# Designing a minibinder for a DUF600 family protein

The target is a DUF600 family protein from Xanthomonadaceae, possibly a single domain of it.

Target sequence: MDRNELIARLGQLLVADPAVSDGLWDGYALIARYGDGALARRLSGFRYHDGAAAEAATPRDPAIGETFDALRTATLVPGKAPWDACVLRIRRDTGKIKVDFEYDEPEQWDITPDTLATVAERARPT

The binding site spans strands, helices and loops. It includes a strand carrying Lys98, Val99 and Asp100, a patch around Ser44, Phe46 and Ala56, and a helical stretch from Leu116 to Arg122. The binder has 63 residues and three helices.

Starting binder sequence: QFGLEYLTIEELMALEGYTPEEIRAIRRARRRARRRAAARMSPAARRRLARQYQRDHPDFRPR

Computed backbone of the complex, before any changes:
């Protein structure tokens, strides 16, 4: 499955996921954060509506994480390390999916009690 | 089906002729603006966000 097909599959899985569909939203963001040498990844999802404060809405379908693993492989560039953070954003009104790969400073997407609000605002679709 | 736009912000700005220094400056300004927006979040909204996040990530320890 090529990169574009994997991104489209992520969009379909996400808008169908109860974490997204069970609330009001006009934007959604999913952060996929990969750790050093481990298979562990952390998915952090946020739902946005009408400029209100972000709500955490992390999907549970394991196919989403598996599809991100495939995307990470499909986007390998010869001679370059894979990205360690990806922010996928969906705008409901346009149906557009925007994907931002972070190679240089993936740690800006790390979530702690001190960073959660800032990271959720950084992820907000525009 | 959703439309796909997957260029990074850096790639889009380079296509429009921004220099690497201009891109870095714009990224810094955006980070500052987003930090200010997060600072305006009410304490109640911050606590709600943290509780929601913890439901999905039990190792997260809100303050």
């Amino acid at each position: 499955m090529d990169r574009n097909e994997l991104i489209a599959r992520l969009g379909q899985l996400l808008v169908a996921d109860p974490a997204v569909s069970d609330g009001l939203w006009d934007g959604y963001a999913l952060i996929a954060r990969y750790g050093d040498g481990a298979l562990a990844r952390r998915l952090s999802g946020f739902r946005y509506h009408d400029g209100a404060a972000a709500e955490a809405a992390t999907p549970r379908d394991p196919a989403i994480g598996e599809t991100f693993d495939a995307l990470r492989t499909a986007t390998l560039v010869p001679g370059k390390a894979p990205w360690d953070a990806c922010v996928l954003r969906i705008r409901r009104d346009t149906g557009k999916i925007k994907v931002d790969f972070e190679y240089d400073e993936p740690e800006q997407w790390d979530i702690t009690p001190d960073t959660l609000a800032t990271v959720a605002e950084r992820a907000r679709p525009t | 089906q959703f439309g796909l736009e997957y260029l990074t912000i850096e790639e889009l700005m380079a296509l429009e002729g921004y220099t690497p220094e201009e891109i870095r400056a714009i990224r810094r300004a955006r980070r500052r603006a987003r930090r200010r927006a997060a600072a305006r979040m009410s304490p109640a909204a911050r606590r709600r966000l943290a509780r929601q996040y913890q439901r999905d990530h039990p190792d997260f320890r809100p303050r």

All structures and binding effects described here come from computational prediction, and none has been measured in a laboratory.

## 1. Candidate E10D/L12E

Problem: Would E10D/L12E, in the binder's first helix, disrupt binding to the target?

Solution: No, it is predicted to enhance binding. Binder Leu12 has no stable contact, whereas Glu12 rests against target Lys98 and forms a salt bridge with it. Shortening binder Glu10 to aspartate removes a close approach to the similarly charged target Asp100 in this model. Nearby, binder Ile9 gains a backbone hydrogen bond with target Val99, while binder Tyr6 and Thr8 meet target Ala8 and Phe101, respectively.

Better charge matching is a plausible cause, although neither replacement is tested alone. Both are carried forward.

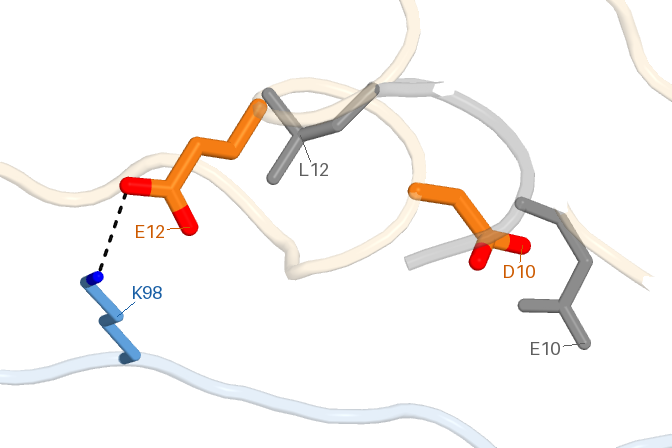
E10D/L12E with target Lys98, showing old side chains in gray, new ones in orange and the target in blue. Each close-up shows one of several predicted models, with close polar atoms joined by dashes; a bond that most other predictions lack is treated as absent in the text.

## 2. Candidate I9E

Problem: What would you expect if I9E were applied to the best design so far?

Solution: Expect roughly unchanged binding. Binder Ile9 lies against target Asp100 and shares a backbone hydrogen bond with Val99. Glutamate gives up these contacts and puts a negative charge near Asp100, which also loses its salt bridge to binder Arg27. The contacts do not explain why this is tolerated. Ile9 stays.

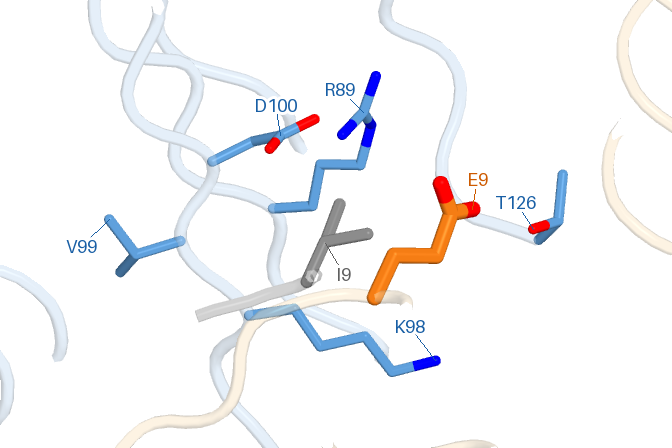
I9E with target Lys98, Val99 and Asp100.

## 3. Candidate R31V

Problem: What's the verdict on R31V, in the second helix?

Solution: Neutral, with predicted binding about the same. Binder Arg31 only grazes target Glu105, Gln108 and Arg122, and valine finds no lasting partner. There is probably little to lose here, and the replacement is set aside.

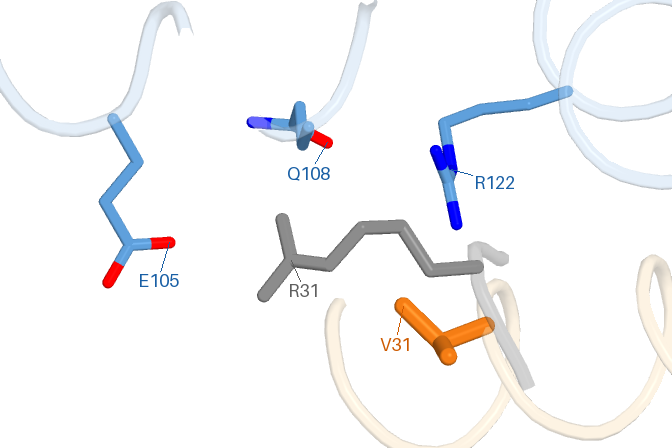
R31V with target Glu105, Gln108 and Arg122.

## 4. Candidate A45I

Problem: Would the A45I variant bind less well than the best design so far?

Solution: No, it is expected to bind about as well. Alanine and isoleucine both merely brush target Ala53 from the binder's third helix, so the extra hydrophobic bulk apparently adds no useful packing. Binder Ala45 remains.

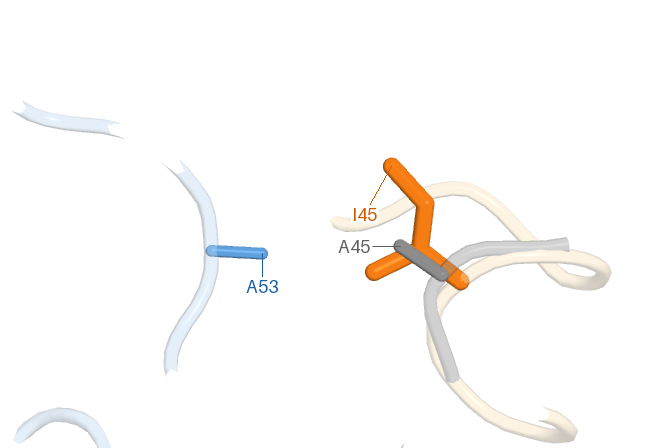
A45I with target Ala53.

## 5. Candidate R27K

Problem: Does R27K, in the second helix, weaken binding?

Solution: No, it strengthens predicted binding. Both arginine and lysine form a salt bridge with target Asp100. Elsewhere, binder Thr8 gains contact with target Val99, and binder Asp10 comes close to the like charge of Asp100. Lysine's smaller charged group may fit this spot better, but the contacts give no clear reason. R27K is carried forward.

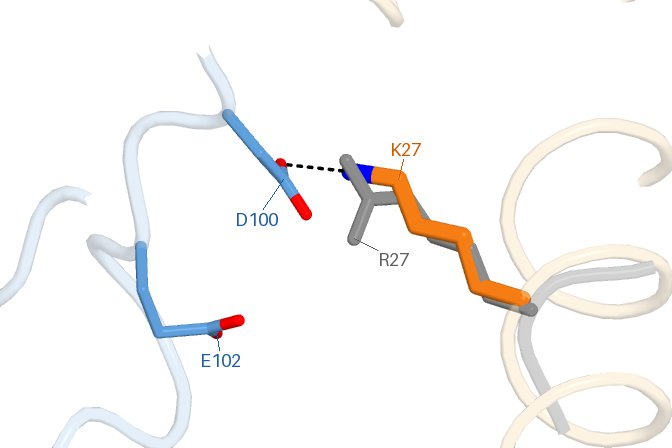
R27K with target Asp100 and Glu102.

## 6. Candidate D59E

Problem: Would D59E, in the binder's final loop, disrupt binding?

Solution: No, modelled binding looks undisturbed. Glutamate preserves the salt bridge that aspartate makes with target Arg42, whose flexible side chain can presumably accommodate either length. The binder keeps Asp59.

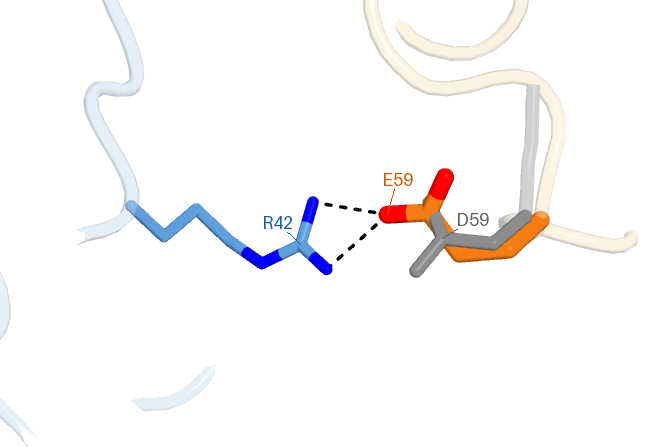
D59E with target Arg42.

## 7. Candidate A50G

Problem: What would you expect from A50G, in the third helix?

Solution: Expect much the same binding. Binder position 50 hardly reaches target Leu116 with or without its methyl group. Glycine tends to destabilize helices, but no cost is evident in this prediction. The replacement is not kept.

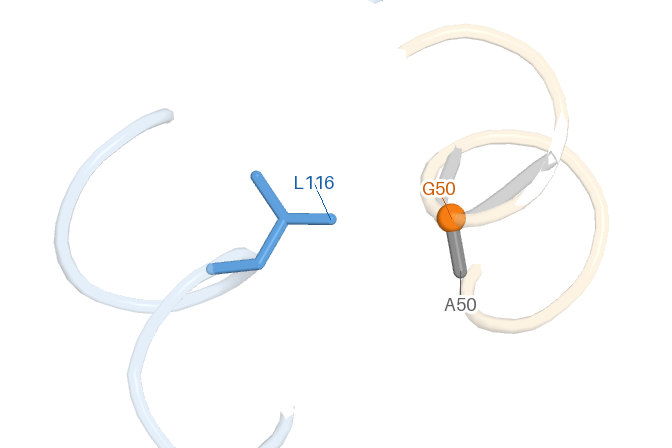
A50G with target Leu116.

## 8. Candidate D56T

Problem: What's the verdict on D56T, late in the third helix?

Solution: Neutral, as computed binding is essentially unchanged. Binder Asp56 hydrogen-bonds to the backbone and side chain of target Thr58. Threonine stays against Thr58 without those bonds, suggesting that they bring little net benefit, perhaps because water competes for the same groups. Asp56 is retained.

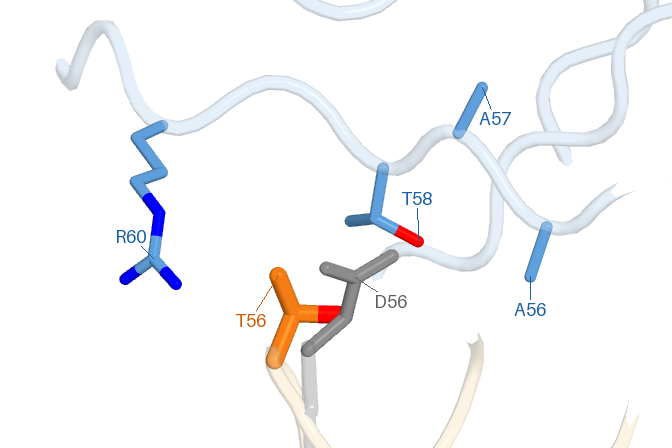
D56T with target Ala56, Ala57, Thr58 and Arg60.

## 9. Candidate F60Y

Problem: Would the F60Y variant bind less well than the best design so far?

Solution: No, about as well, according to the prediction. In the binder's final loop, Phe60 covers target Thr112, Pro113 and Leu116. The more polar tyrosine keeps only Thr112, so the full set of ring contacts seems dispensable. Phe60 stays.

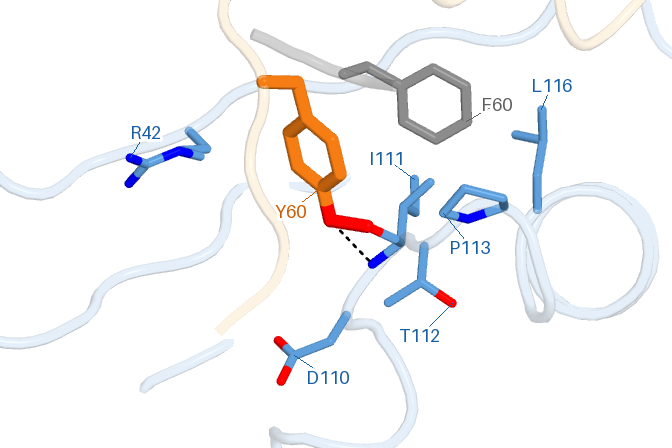
F60Y with target Thr112, Pro113 and Leu116.

## 10. Candidate F2H/I9W

Problem: Does F2H/I9W weaken binding?

Solution: No, predicted binding looks unaffected. In the binder's opening loop, Phe2 touches target Val15, Ile90 and Gly95, while histidine has no consistent contact. Binder Trp9 trades isoleucine's packing against target Lys98 and Asp100, and its backbone bond with Val99, for a backbone hydrogen bond to Asp100. Salt bridges from binder Glu5 to target Lys96 and from binder Lys27 to target Asp100 also disappear.

The contacts leave this tolerance unexplained, and the replacements could offset each other. Neither is kept.

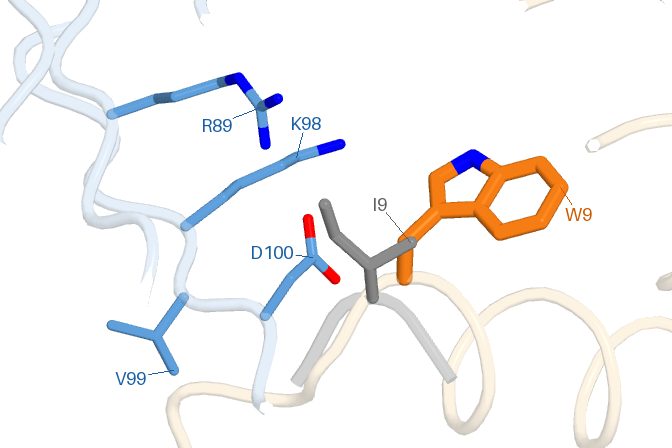
I9W with target Arg89, Lys98, Val99 and Asp100.

## 11. Candidate A50K

Problem: Would A50K disrupt binding to the target?

Solution: No, binding appears undisturbed in the model. Where binder Ala50 only skims target Leu116, lysine's long side chain lies against both Pro113 and Leu116. Since glycine, alanine and lysine fare alike, this position seems permissive. Alanine remains.

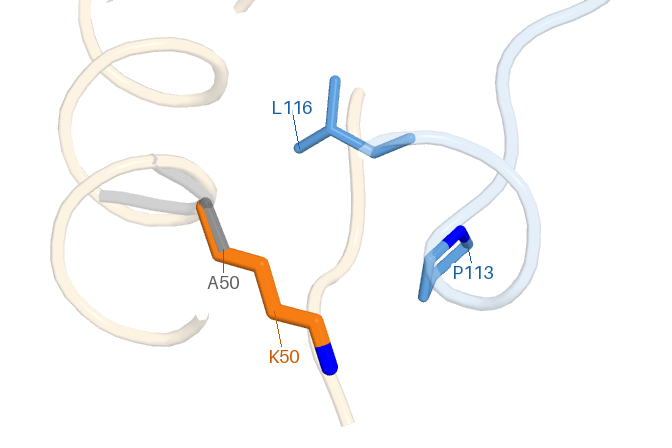
A50K with target Pro113 and Leu116.

## 12. Candidate P62R

Problem: What would you expect if P62R were applied to the binder's tail?

Solution: Expect little change in binding. Binder Pro62 makes glancing contact with target Pro113, and arginine settles on no partner. This position probably lies outside the working interface, and the replacement is dropped.

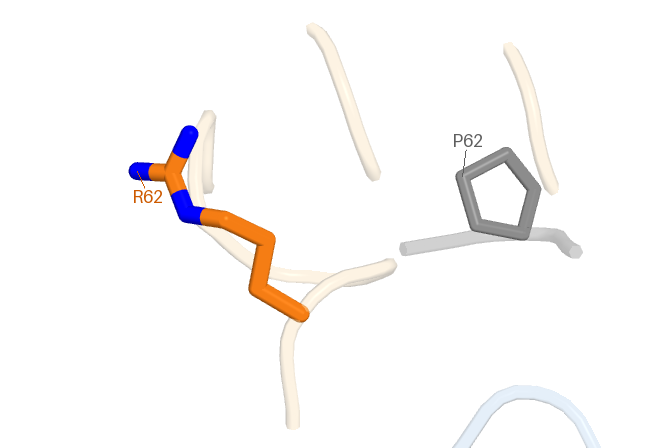
P62R, with the old binder laid onto the new pose and no target residue near enough to draw.

## 13. Candidate M41S

Problem: What's the verdict on M41S, in the loop between the second and third helices?

Solution: Unfavourable, with weaker predicted binding. Binder Met41 rests on target Ala117, a contact that the short, polar serine loses. The pose shifts, with binder Tyr6 leaving target Asn4 and Ile7, and binder Glu5 losing its salt bridge to target Lys96. A new salt bridge from binder Arg36 to target Asp50 apparently fails to compensate. Methionine may be a hydrophobic anchor that holds the binder in position, and it stays.

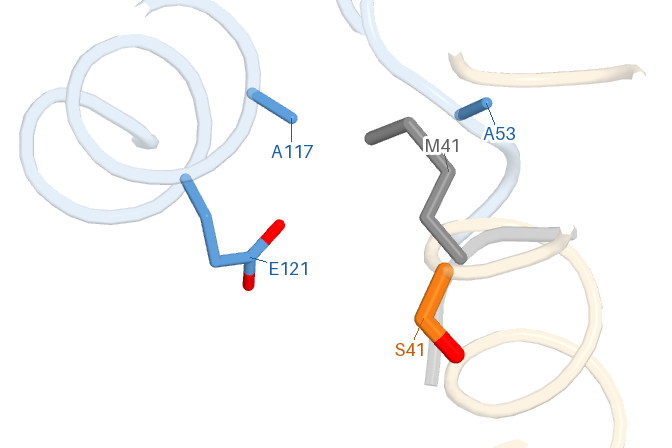
M41S with target Ala53, Ala117 and Glu121.

## 14. Candidate T8M

Problem: Would the T8M variant bind less well than the best design so far?

Solution: No, it is predicted to do about as well. Just before the first helix, binder Thr8 sits against target Val99 and Phe101. Methionine keeps both and also reaches target Arg3, while binder Glu5 loses its salt bridge to target Lys96. These changes may cancel or simply matter little. Thr8 is retained.

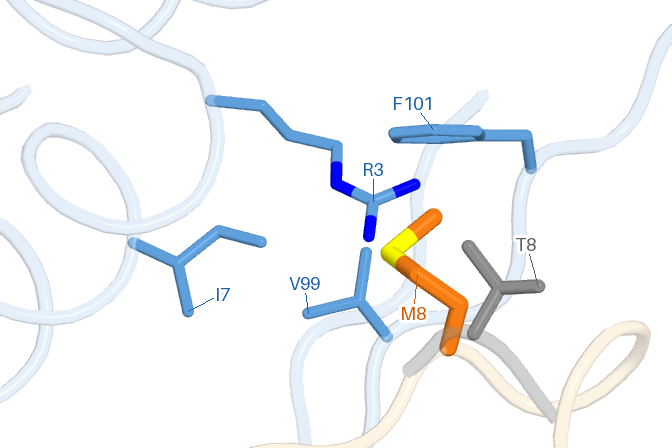
T8M with target Arg3, Ile7, Val99 and Phe101.

## 15. Candidate R34A

Problem: Does R34A, in the second helix, weaken binding?

Solution: No, it strengthens computed binding. Binder Arg34 lies against target Glu121, Arg122 and Arg124 and hydrogen-bonds to their backbones. Alanine keeps only the packing with Glu121 and Arg122, so the contacts alone do not explain the gain. Possibly, holding a long, positive side chain beside target arginines costs more than its hydrogen bonds repay, whereas alanine is compact, uncharged and well suited to a helix. R34A is carried forward.

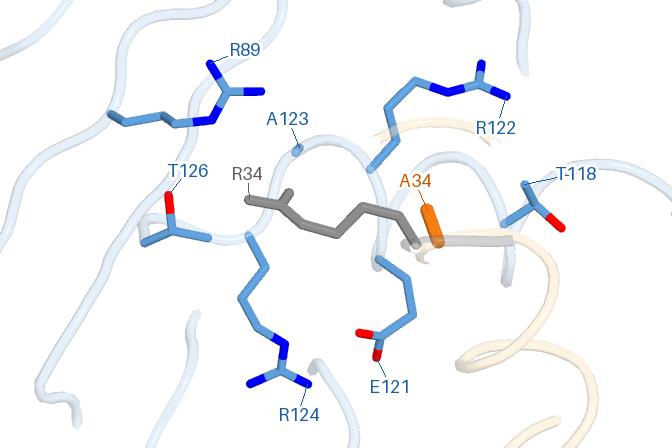
R34A with target Glu121, Arg122 and Arg124.

## 16. Candidate Q52A/D59A

Problem: Would Q52A/D59A disrupt binding to the target?

Solution: No, predicted binding holds steady. In the third helix, binder Gln52 touches target Glu55 and Ala56 and hydrogen-bonds to the latter's backbone, while alanine merely rests against Ala56. Binder Ala59 gives up the salt bridge with target Arg42. These polar contacts seem to add little, and the best design so far is unchanged.

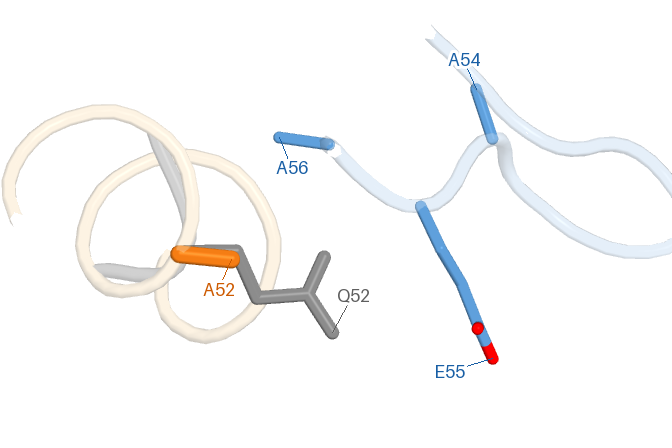
Q52A with target Ala54, Glu55 and Ala56.

## 17. Candidate A38Y/L49V

Problem: What would you expect if A38Y/L49V were applied to the binder?

Solution: Expect much weaker binding, most likely. From the third helix, binder Leu49 fits against target Phe46, Glu55, Ala56 and Leu116, while the shorter valine reaches only Leu116. In the second helix, binder Tyr38 contacts target Ala117 and Thr118, just as alanine does.

Lost hydrophobic packing at position 49 is a plausible cause, but tyrosine's bulk could also be costly, and this candidate cannot separate the two. Both replacements are discarded.

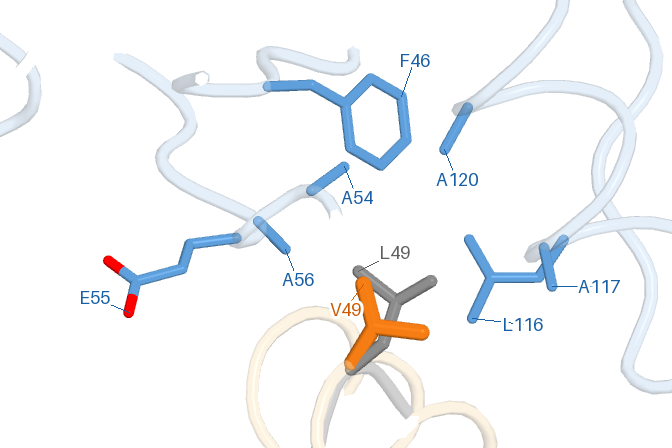
L49V with target Phe46, Glu55, Ala56 and Leu116.

## 18. Candidate R35K

Problem: What's the verdict on R35K, in the second helix?

Solution: Neutral, with modelled binding about the same. Binder Arg35 leans on target Thr118 but sits near the positive charge of target Arg122. Lysine avoids that approach and loses most of the packing, effects that may balance. Arg35 stays.

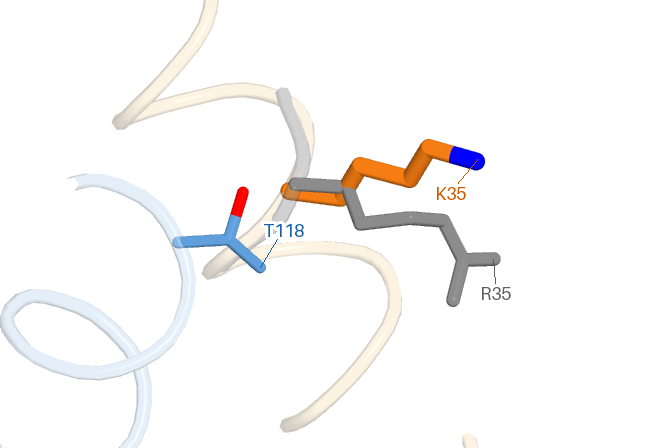
R35K with target Thr118.

## What this target wants from a binder

The best design overall carries E10D/L12E/R27K/R34A. It is predicted to bind far better than the starting design, and its interface is modelled with confidence.

Final binder sequence: QFGLEYLTIDEEMALEGYTPEEIRAIKRARRRAARRAAARMSPAARRRLARQYQRDHPDFRPR

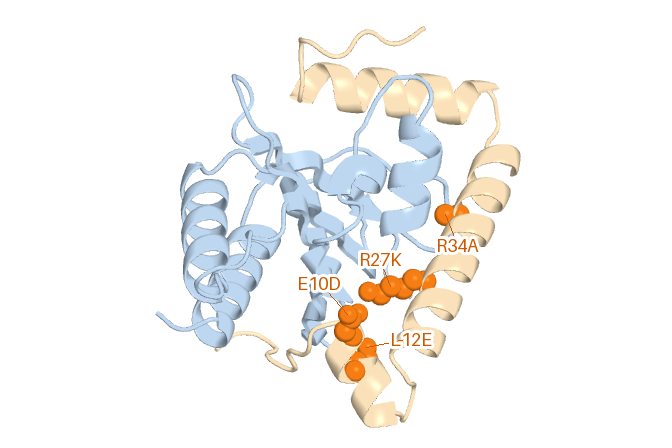
The final complex, with the target in pale blue, the binder in pale orange and side chains that differ from the start as orange spheres.

Along the target's Lys98 to Asp100 strand, the predictions favour complementary charges: binder Glu12 facing Lys98, tested only together with Asp10, and lysine over arginine at binder position 27, facing Asp100. Against the target helix, they favour a small alanine at binder position 34 and a long, hydrophobic methionine at 41. They also favour keeping binder Ala38 and Leu49 together, with the leucine reaching target Phe46 and Leu116. Binder Tyr53 touches the same patch and hydrogen-bonds to target Ser44, and binder His57 bonds to the backbone of target Leu43, although neither is varied.

The replacements tried at binder positions 2, 8, 9, 31, 35, 45, 50, 52, 56, 59, 60 and 62 make little predicted difference, even where contacts come or go. The predictions argue against arginine at position 34, a short polar residue such as serine at 41, and a bulky residue at 38 combined with a shorter one at 49.